# Reading swaps on a 70-residue minibinder against a bacterial response regulatory domain

The target is a response regulatory domain-containing protein from Bacteria; the sequence shown may be one domain of it.

Target sequence: MTASDTNRVRQSVVLLIAESPAASRELGEAIEALGCMCHAVHDLAQAENILTHYAPDCVVMNYATPDGHGAELIGLLRRRMMHKRTPIVLITGEITEVELERAIMHGIYAYLAKPFRVEELQRLVGAAIADYHTARLRKP

Starting binder sequence: MKPYFSGYSEEEIKRILKRAIRKFKEMIKEVEESEDFDEEKLEELLEALDFIFDMYPGVLSEEEFEEVLN

A model of the two together, with the target as the first chain:
């Protein structure tokens, strides 16, 4: 560990919602490599509890619902968020244009299809956090 | 900053956003024309439109956004 690593300030928090511990570990490591604190959860109740007590800088949803209820889950999470502009990055398999439209109407920031490069996730999360902080300064 | 949607070109995203905005516009019109005016529903729909405008500034110009609303 270099001296620069010990001097980094972890000022951004990411909530990661994943359906499995293996997916959570891999994505969590990628997010933490950005210098973020990552809270990983595996069910909606845990996510809702965190959202009512904390205001994360970004939410990453990694899930594969067999019947396409993902858009409704986005809406439920939106209702629990302290800040209406908290970005949600959706990670899932291929979705149709209609499914993407529904997710957009529920307020996602970005959609990242599996398989993806770790660098793509890191860039999107970094950009989402930067945009969120800019928007908060503009609209206190 | 420009939103990212895997497998969709900028033109495809623009088309999808315009369609979503039009759907919100239709829902707002229905609420405004309802005999039982629901102010909370109207505010919810307007917030959803504001989110699209604020979070996707590089995809639709202000003129394009206004064109879809009119």
């Amino acid at each position: 560990m270099t001296a620069s690593d010990t001097n980094r300030v972890r000022q951004s928090v990411v909530l990661l919602i994943a359906e499995s511990p293996a997916a959570s570990r891999e994505l969590g490591e990628a997010i933490e490599a950005l210098g973020c604190m990552c809270h990983a959860v595996h069910d909606l109740a845990q996510a809702e509890n965190i959202l009512t007590h904390y205001a994360p800088d970004c939410v990453v949803m990694n899930y594969a619902t067999p019947d396409g209820h993902g858009a409704e889950l986005i809406g439920l999470l939106r209702r629990r968020m302290m800040h209406k502009r908290t970005p949600i990055v959706l990670i899932t398999g291929e979705i149709t244009e209609v499914e993407l439209e529904r997710a957009i109407m529920h307020g996602i920031y970005a959609y990242l299809a599996k398989p993806f490069r770790v660098e793509e996730l890191q860039r999107l999360v970094g950009a989402a956090i930067a945009d969120y902080h800019t928007a908060r300064l503009r609209k206190p | 900053m420009k939103p990212y949607f895997s497998g969709y070109s900028e033109e495809e995203i623009k088309r999808i956003l315009k369609r979503a905005i039009r759907k919100f516009k239709e829902m707002i019109k229905e609420v405004e024309e309802s005999e039982d005016f629901d102010e909370e529903k109207l505010e919810e729909l307007l917030e959803a439109l504001d989110f699209i405008f604020d979070m996707y500034p590089g995809v639709l110009s202000e003129e394009e956004f206004e064109e879809v609303l009119n």

All the structures here are computer models, and the binding outcomes are likewise estimates from predicted interfaces; nothing has been measured.

## 1. L17I and R19K

The first reference is the starting design, and each later design is compared with the best one so far. Both swaps here sit on the binder's helix 1. L17 rests on the target's I104, while R19 forms salt bridges with two target acids, E97 and E101.

Where L17I and R19K are made, this binder's predicted affinity is preserved, so the reference stays as it is. I17 still covers I104. K19 keeps the salt bridge to E101 but not the one to E97. Elsewhere, the binder's D50 picks up a salt bridge with the target's R85, and Y56 now touches I104. The likely reason for the tie is that both swaps are conservative: greasy for greasy, positive for positive.

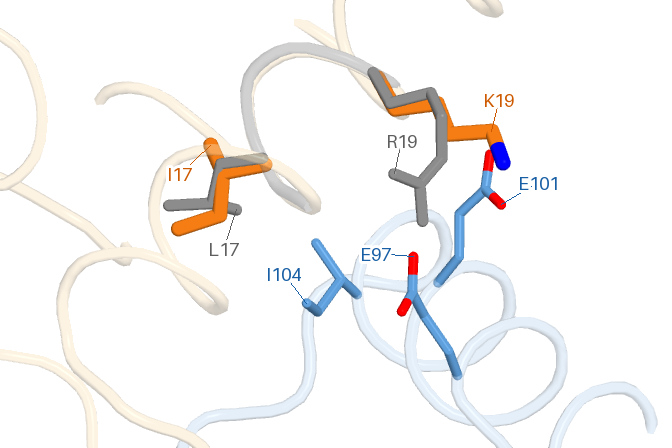
Close-up of R19K and L17I, with the old side chains in gray, the new ones in orange and the target's E97, E101 and I104 in blue. Throughout, dashed lines are the polar contacts of just the one model drawn; the description keeps to bonds found in a majority of the models.

## 2. L17R and Y56W

L17 comes up again, still against the target's I104. Y56 is in the loop after helix 2, where its side chain hydrogen-bonds to the backbone of the target's I108.

If this binder is edited by L17R and Y56W, it is predicted to bind the target less strongly. The reference is unchanged. R17 finds no lasting contact on the target. W56 leans on I104 and hydrogen-bonds to the backbone of Y109 instead of I108. A charged side chain is probably a poor replacement for a greasy one beside I104, but the two swaps came together, so the tryptophan may share the blame.

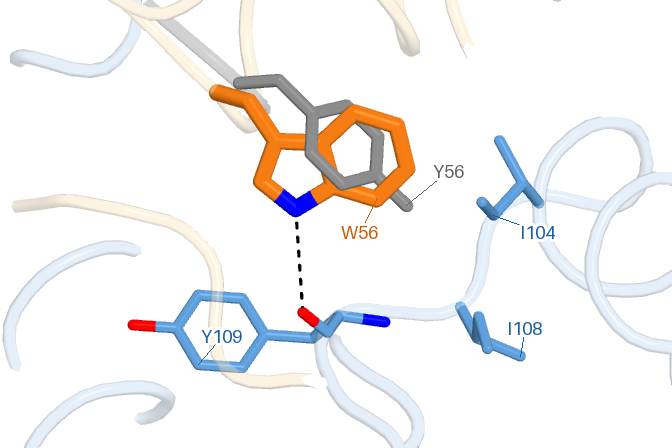
Close-up of Y56W, with the target's I104, I108 and Y109.

## 3. I16Y and F51W

I16, on helix 1, sits against the target's E97 and E101. F51, on helix 2, covers R78, R85 and G107.

Swapping in I16Y and F51W will leave the binder a weaker predicted binder of the target, and the reference holds. Y16 now meets E97 and L100, and W51 reaches K84 but loses G107. The neighbors suffer too: Y8 loses its contacts with E97, and R15 loses its salt bridge to that same residue. Perhaps the larger aromatic rings crowd this surface, though the pair doesn't show which one matters more.

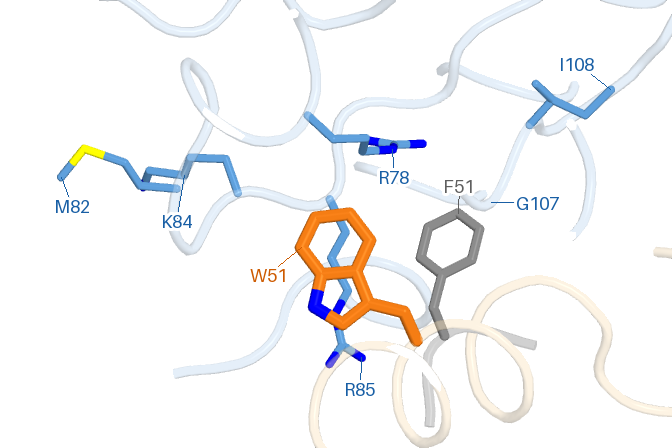
Close-up of F51W, with the target's R78, M82, K84, R85, G107 and I108.

## 4. M1P and I16L

M1, at the binder's loop-like start, touches the target's A127. I16 is the same helix 1 residue as before, lying against E97 and E101.

In the M1P and I16L variant, the bond with the target is predicted to be stronger than in the running best. This design becomes the reference, so the binder now carries P1 and L16. L16 touches E97, L100 and I104, and P1 sits by D131. I52 gains M105, M55 gains G107 and Y56 gains I104, while Y8 loses hydrogen bonds to the backbone of I95 and E97, and A20 loses M105. A plausible reason is that leucine puts more greasy contact on L100 and I104, but M1P could also contribute.

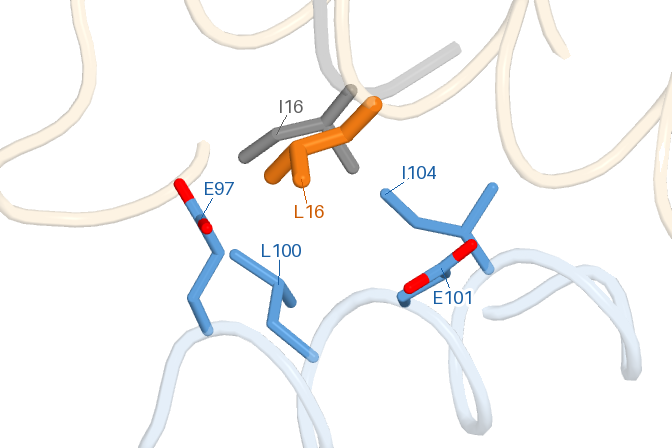
Close-up of I16L, with the target's E97, L100, E101 and I104.

## 5. E12L and K14R

Both residues are on helix 1, and neither has a steady contact with the target in the reference.

Where E12L and K14R are made, this binder's predicted affinity slips, and the reference stays put. L12 now lies against the target's E97, while R14 still touches nothing. Y8 gains I95 and Y111, and A20 gains M105. On contacts alone this looks like a gain, so the contacts don't explain the result.

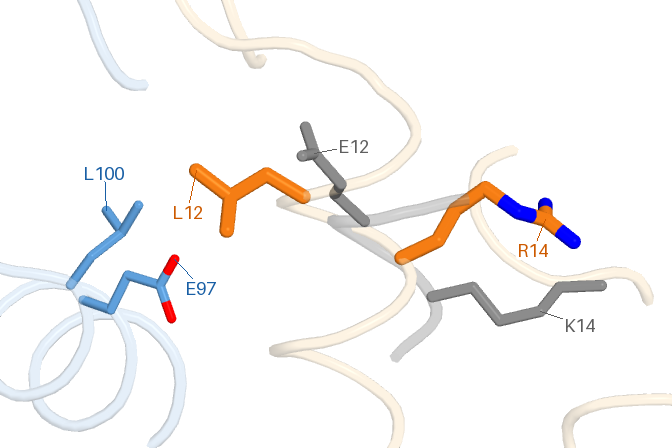
Close-up of E12L and K14R, with the target's E97 and L100.

## 6. L17F and A48D

In the current reference, L17 only grazes the target's I104. A48, on helix 2, has no steady contact.

If this binder is edited by L17F and A48D, it is predicted to bind the target about as strongly as before. The reference doesn't change. F17 grazes I104 just as leucine did, and D48 comes lightly up against M105. With so little contact at either position, there is probably little to win or lose.

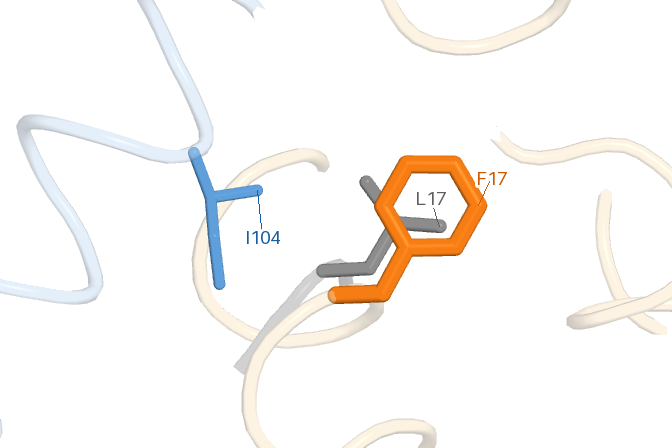
Close-up of L17F, with the target's I104.

## 7. R19L and M55F

R19 makes salt bridges with the target's E97 and E101. M55, on helix 2, covers G107 and Y109.

Swapping in R19L and M55F will leave the binder a weaker predicted binder of the target. The reference is kept. L19 makes only slight contact with E101, and both salt bridges are gone. F55 keeps Y109 and adds R85 but gives up G107, and I52 loses M105. The lost charge pairing is a likely cause, since leucine can't answer two acids, but M55F isn't cleared by this test.

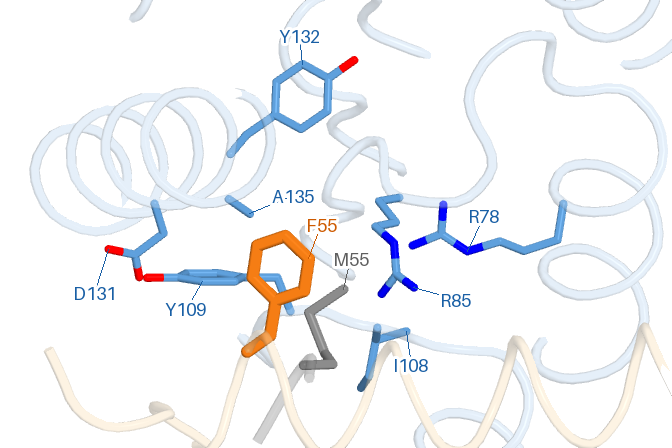
Close-up of M55F, with the target's R78, R85, I108, Y109, D131, Y132 and A135.

## 8. F5K and D50G

F5, in the binder's first loop, is buried among the target's L100, I104, I108, A110 and Y111. D50, on helix 2, forms a salt bridge with R85.

In the F5K and D50G variant, the bond with the target is predicted to be far weaker than in the running best, so the reference remains. K5 leaves that greasy group and only skims Y111, L112, A113 and E120. G50 has no side chain to pair with R85. The backbone hydrogen bonds from Y4 and S6 to Y111 disappear as well, although Y8 regains hydrogen bonds to the backbone of I95 and E97. The probable main cost is putting a charge where the target offers a greasy pocket, with the lost salt bridge perhaps adding to it.

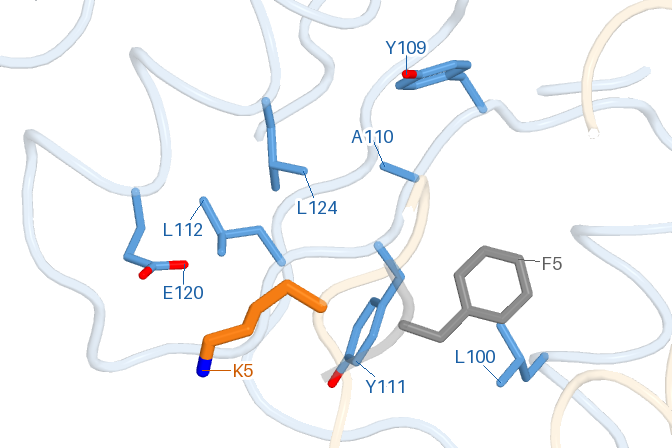
Close-up of F5K, with the target's L100, Y109, A110, Y111, L112, E120 and L124.

## 9. L17M and F51I

L17 still grazes the target's I104. F51 covers R78, R85 and G107.

Where L17M and F51I are made, this binder's predicted affinity is about the same, and the reference carries on. M17 grazes I104 as before. I51 holds on to R78 and R85 but misses G107, which M55 loses too, and D54 no longer packs against R85. Both new side chains are still greasy, which may be enough to offset the thinner contact.

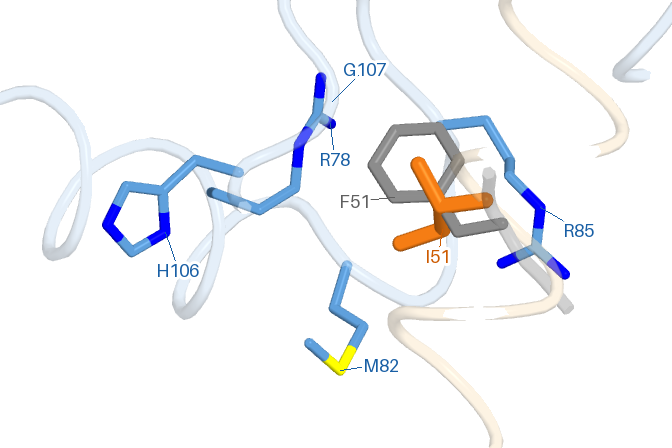
Close-up of F51I, with the target's R78, M82, R85, H106 and G107.

## 10. F24H and E47P

F24, on helix 1, rests on the target's M105. E47, on helix 2, has no steady contact.

If this binder is edited by F24H and E47P, it is predicted to bind the target less strongly. The reference stands. H24 stays on M105 and even adds a side-chain hydrogen bond to its backbone, while P47 touches nothing. I52 loses M105 and M55 loses G107, both on helix 2. Proline fits poorly inside a helix, so E47P may be disturbing that side of the binder, but this pair can't prove it.

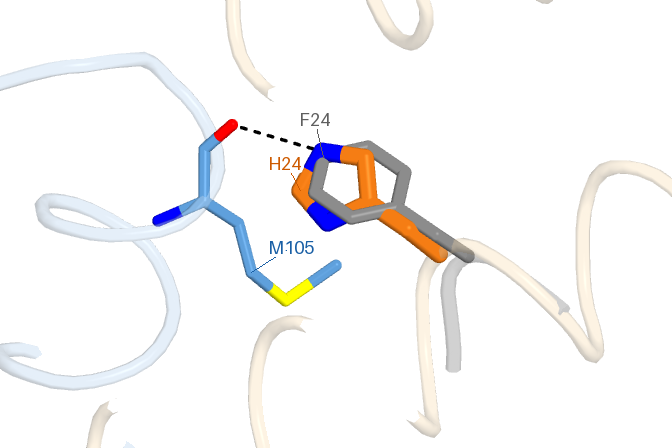
Close-up of F24H, with the target's M105.

## 11. F5W and A20G

F5 fills the same greasy site formed by the target's L100, I104, I108, A110 and Y111. A20, on helix 1, lightly touches E101, I104 and M105.

Swapping in F5W and A20G will leave the binder a far weaker predicted binder of the target, and the reference is retained. W5 keeps most of F5's contacts but loses L100. G20 makes a backbone hydrogen bond to E101, and Y4 gains L112. Tryptophan may simply be too big for this site, though the contact changes are small for so large a drop and A20G may matter too.

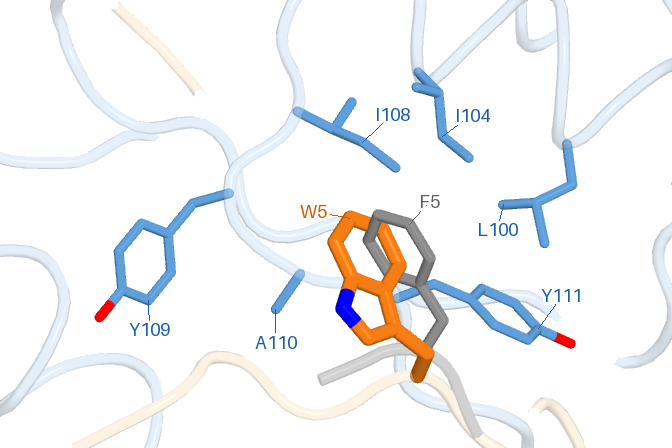
Close-up of F5W, with the target's L100, I104, I108, Y109, A110 and Y111.

## 12. K23E and M27V

K23, on helix 1, packs against the target's M105. M27, one turn further along, only brushes it.

In the K23E and M27V variant, the bond with the target is predicted to be weaker than in the running best. The reference is unchanged. E23 still packs against M105, and V27 loses its light touch. The likelier problem is the reversed charge, which puts an acid near the target's own E101.

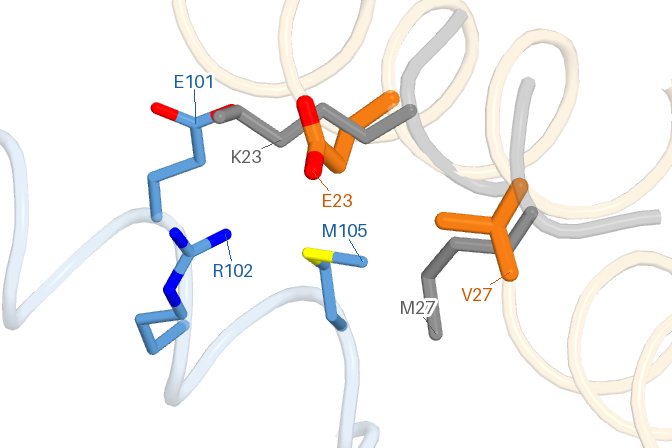
Close-up of K23E and M27V, with the target's E101, R102 and M105.

## 13. M27V and Y56L

M27V returns, now with a different partner. Y56 packs against the target's I104, G107 and I108, and its side chain hydrogen-bonds to the backbone of I108.

Where M27V and Y56L are made, this binder's predicted affinity slips, so the reference stays. L56 merely skims Y109, and V27 touches nothing. E44, E47 and F51 gain contacts with R79, K84 and I108 respectively, but I52 loses M105 and M55 loses G107. Leucine has no hydroxyl to replace tyrosine's hydrogen bond, which probably hurts. M27V has now been in two weaker designs, never alone.

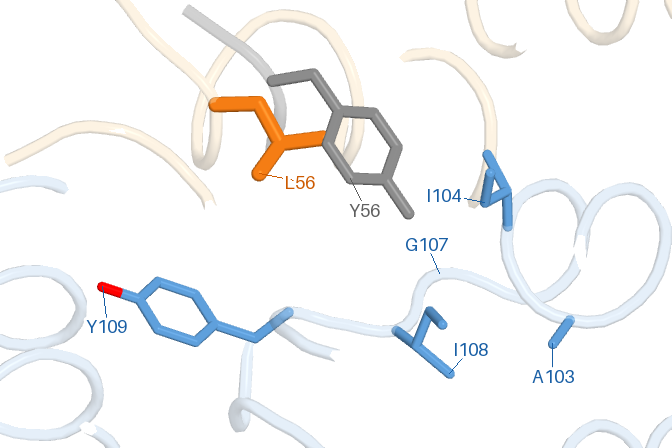
Close-up of Y56L, with the target's A103, I104, G107, I108 and Y109.

## 14. E11K and M55L

E11, on helix 1, has no steady contact with the target. M55 covers G107 and Y109.

If this binder is edited by E11K and M55L, it is predicted to bind the target more strongly. This design is the new reference, adding K11 and L55 to P1 and L16. L55 keeps G107 and Y109 and also reaches L137, while K11 still touches nothing. D54 loses its packing on R85. The extra greasy contact with L137 is a reasonable explanation, though a part for E11K can't be excluded.

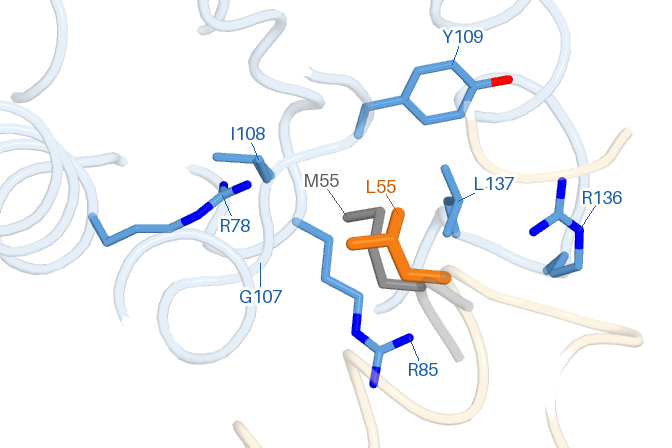
Close-up of M55L, with the target's R78, R85, G107, I108, Y109, R136 and L137.

## 15. Y4S and L17I

Y4, in the first loop, shares a backbone-to-backbone hydrogen bond with the target's Y111, and its side chain lies on L124. L17 grazes I104.

Swapping in Y4S and L17I will leave the binder about as good a predicted binder of the target, and the reference is kept. S4 retains the backbone hydrogen bond but gives up L124, while I17 settles more firmly on I104. The surviving backbone bond may be what counts most at position 4.

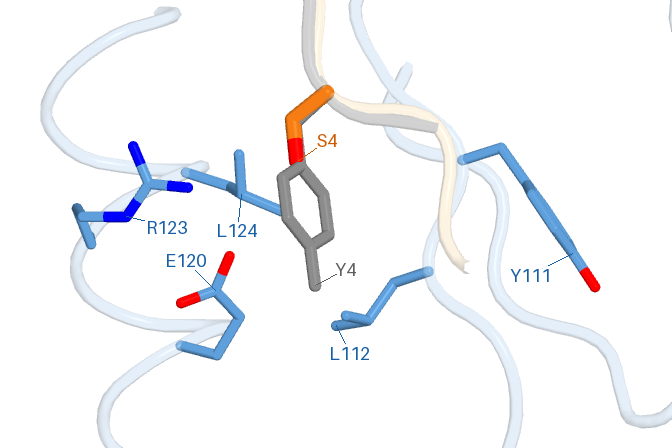
Close-up of Y4S, with the target's Y111, L112, E120, R123 and L124.

## 16. Y8R and F24Y

Y8, in the first loop, packs against the target's E97 and L100. F24 rests on M105.

In the Y8R and F24Y variant, the bond with the target is predicted to be about as strong as in the running best, so the reference is not replaced. R8 keeps L100 and hydrogen-bonds through its side chain to the backbone of I95. Y24 stays on M105 and hydrogen-bonds to its backbone. E47 gains a salt bridge with R85, and L55 a backbone hydrogen bond to R136. New polar contacts may be making up for what tyrosine gave at position 8.

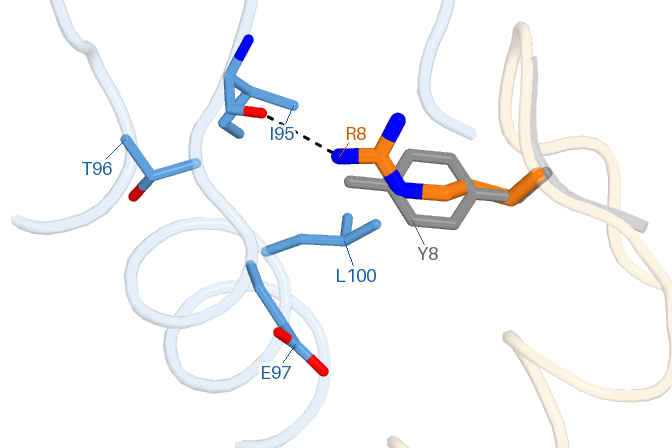
Close-up of Y8R, with the target's I95, T96, E97 and L100.

## The final design and what this target wants

The best design overall is the one from trial 14. It differs from the start by M1P, E11K, I16L and M55L, and it is predicted to bind better than the start.

Final binder sequence: PKPYFSGYSEKEIKRLLKRAIRKFKEMIKEVEESEDFDEEKLEELLEALDFIFDLYPGVLSEEEFEEVLN

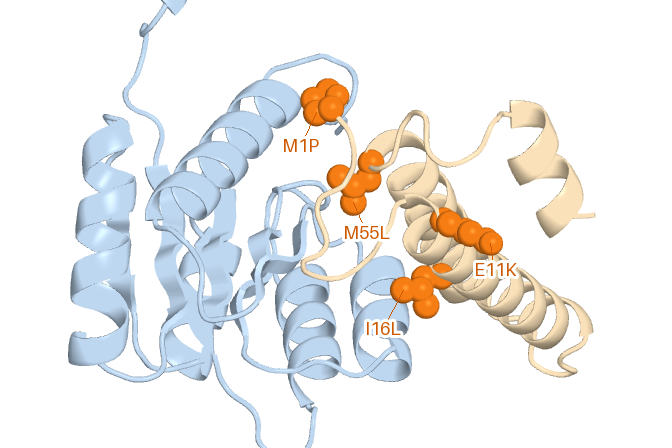
The whole final complex, with the target in pale blue, the binder in pale orange and the side chains that differ from the start as orange spheres.

The predictions favor a greasy core with charges matched around it. At position 5, keep phenylalanine against L100, I104, I108, A110 and Y111: the designs with lysine or tryptophan there fall furthest, though each carries a second swap. Leucine looks best at 16 and 55, where the designs with bulkier aromatics do worse. Position 17 accepts several greasy side chains but probably not arginine. At 51, phenylalanine or isoleucine will do, while tryptophan is doubtful.

Around that core, put positive charge at 19 and 23, facing the target's acids E97 and E101, and negative charge at 50 and 54, facing R85 and K139. Keep tyrosine at 56 for its hydrogen bond to the backbone of I108, and keep the first loop's backbone paired with Y111. Positions 4 and 8 leave more room for change. Avoid charge in the greasy core, acids facing E97 and E101, and, more tentatively, proline within helix 2. Most of these swaps were tried in pairs, so each lesson about a single position is a lead to test alone.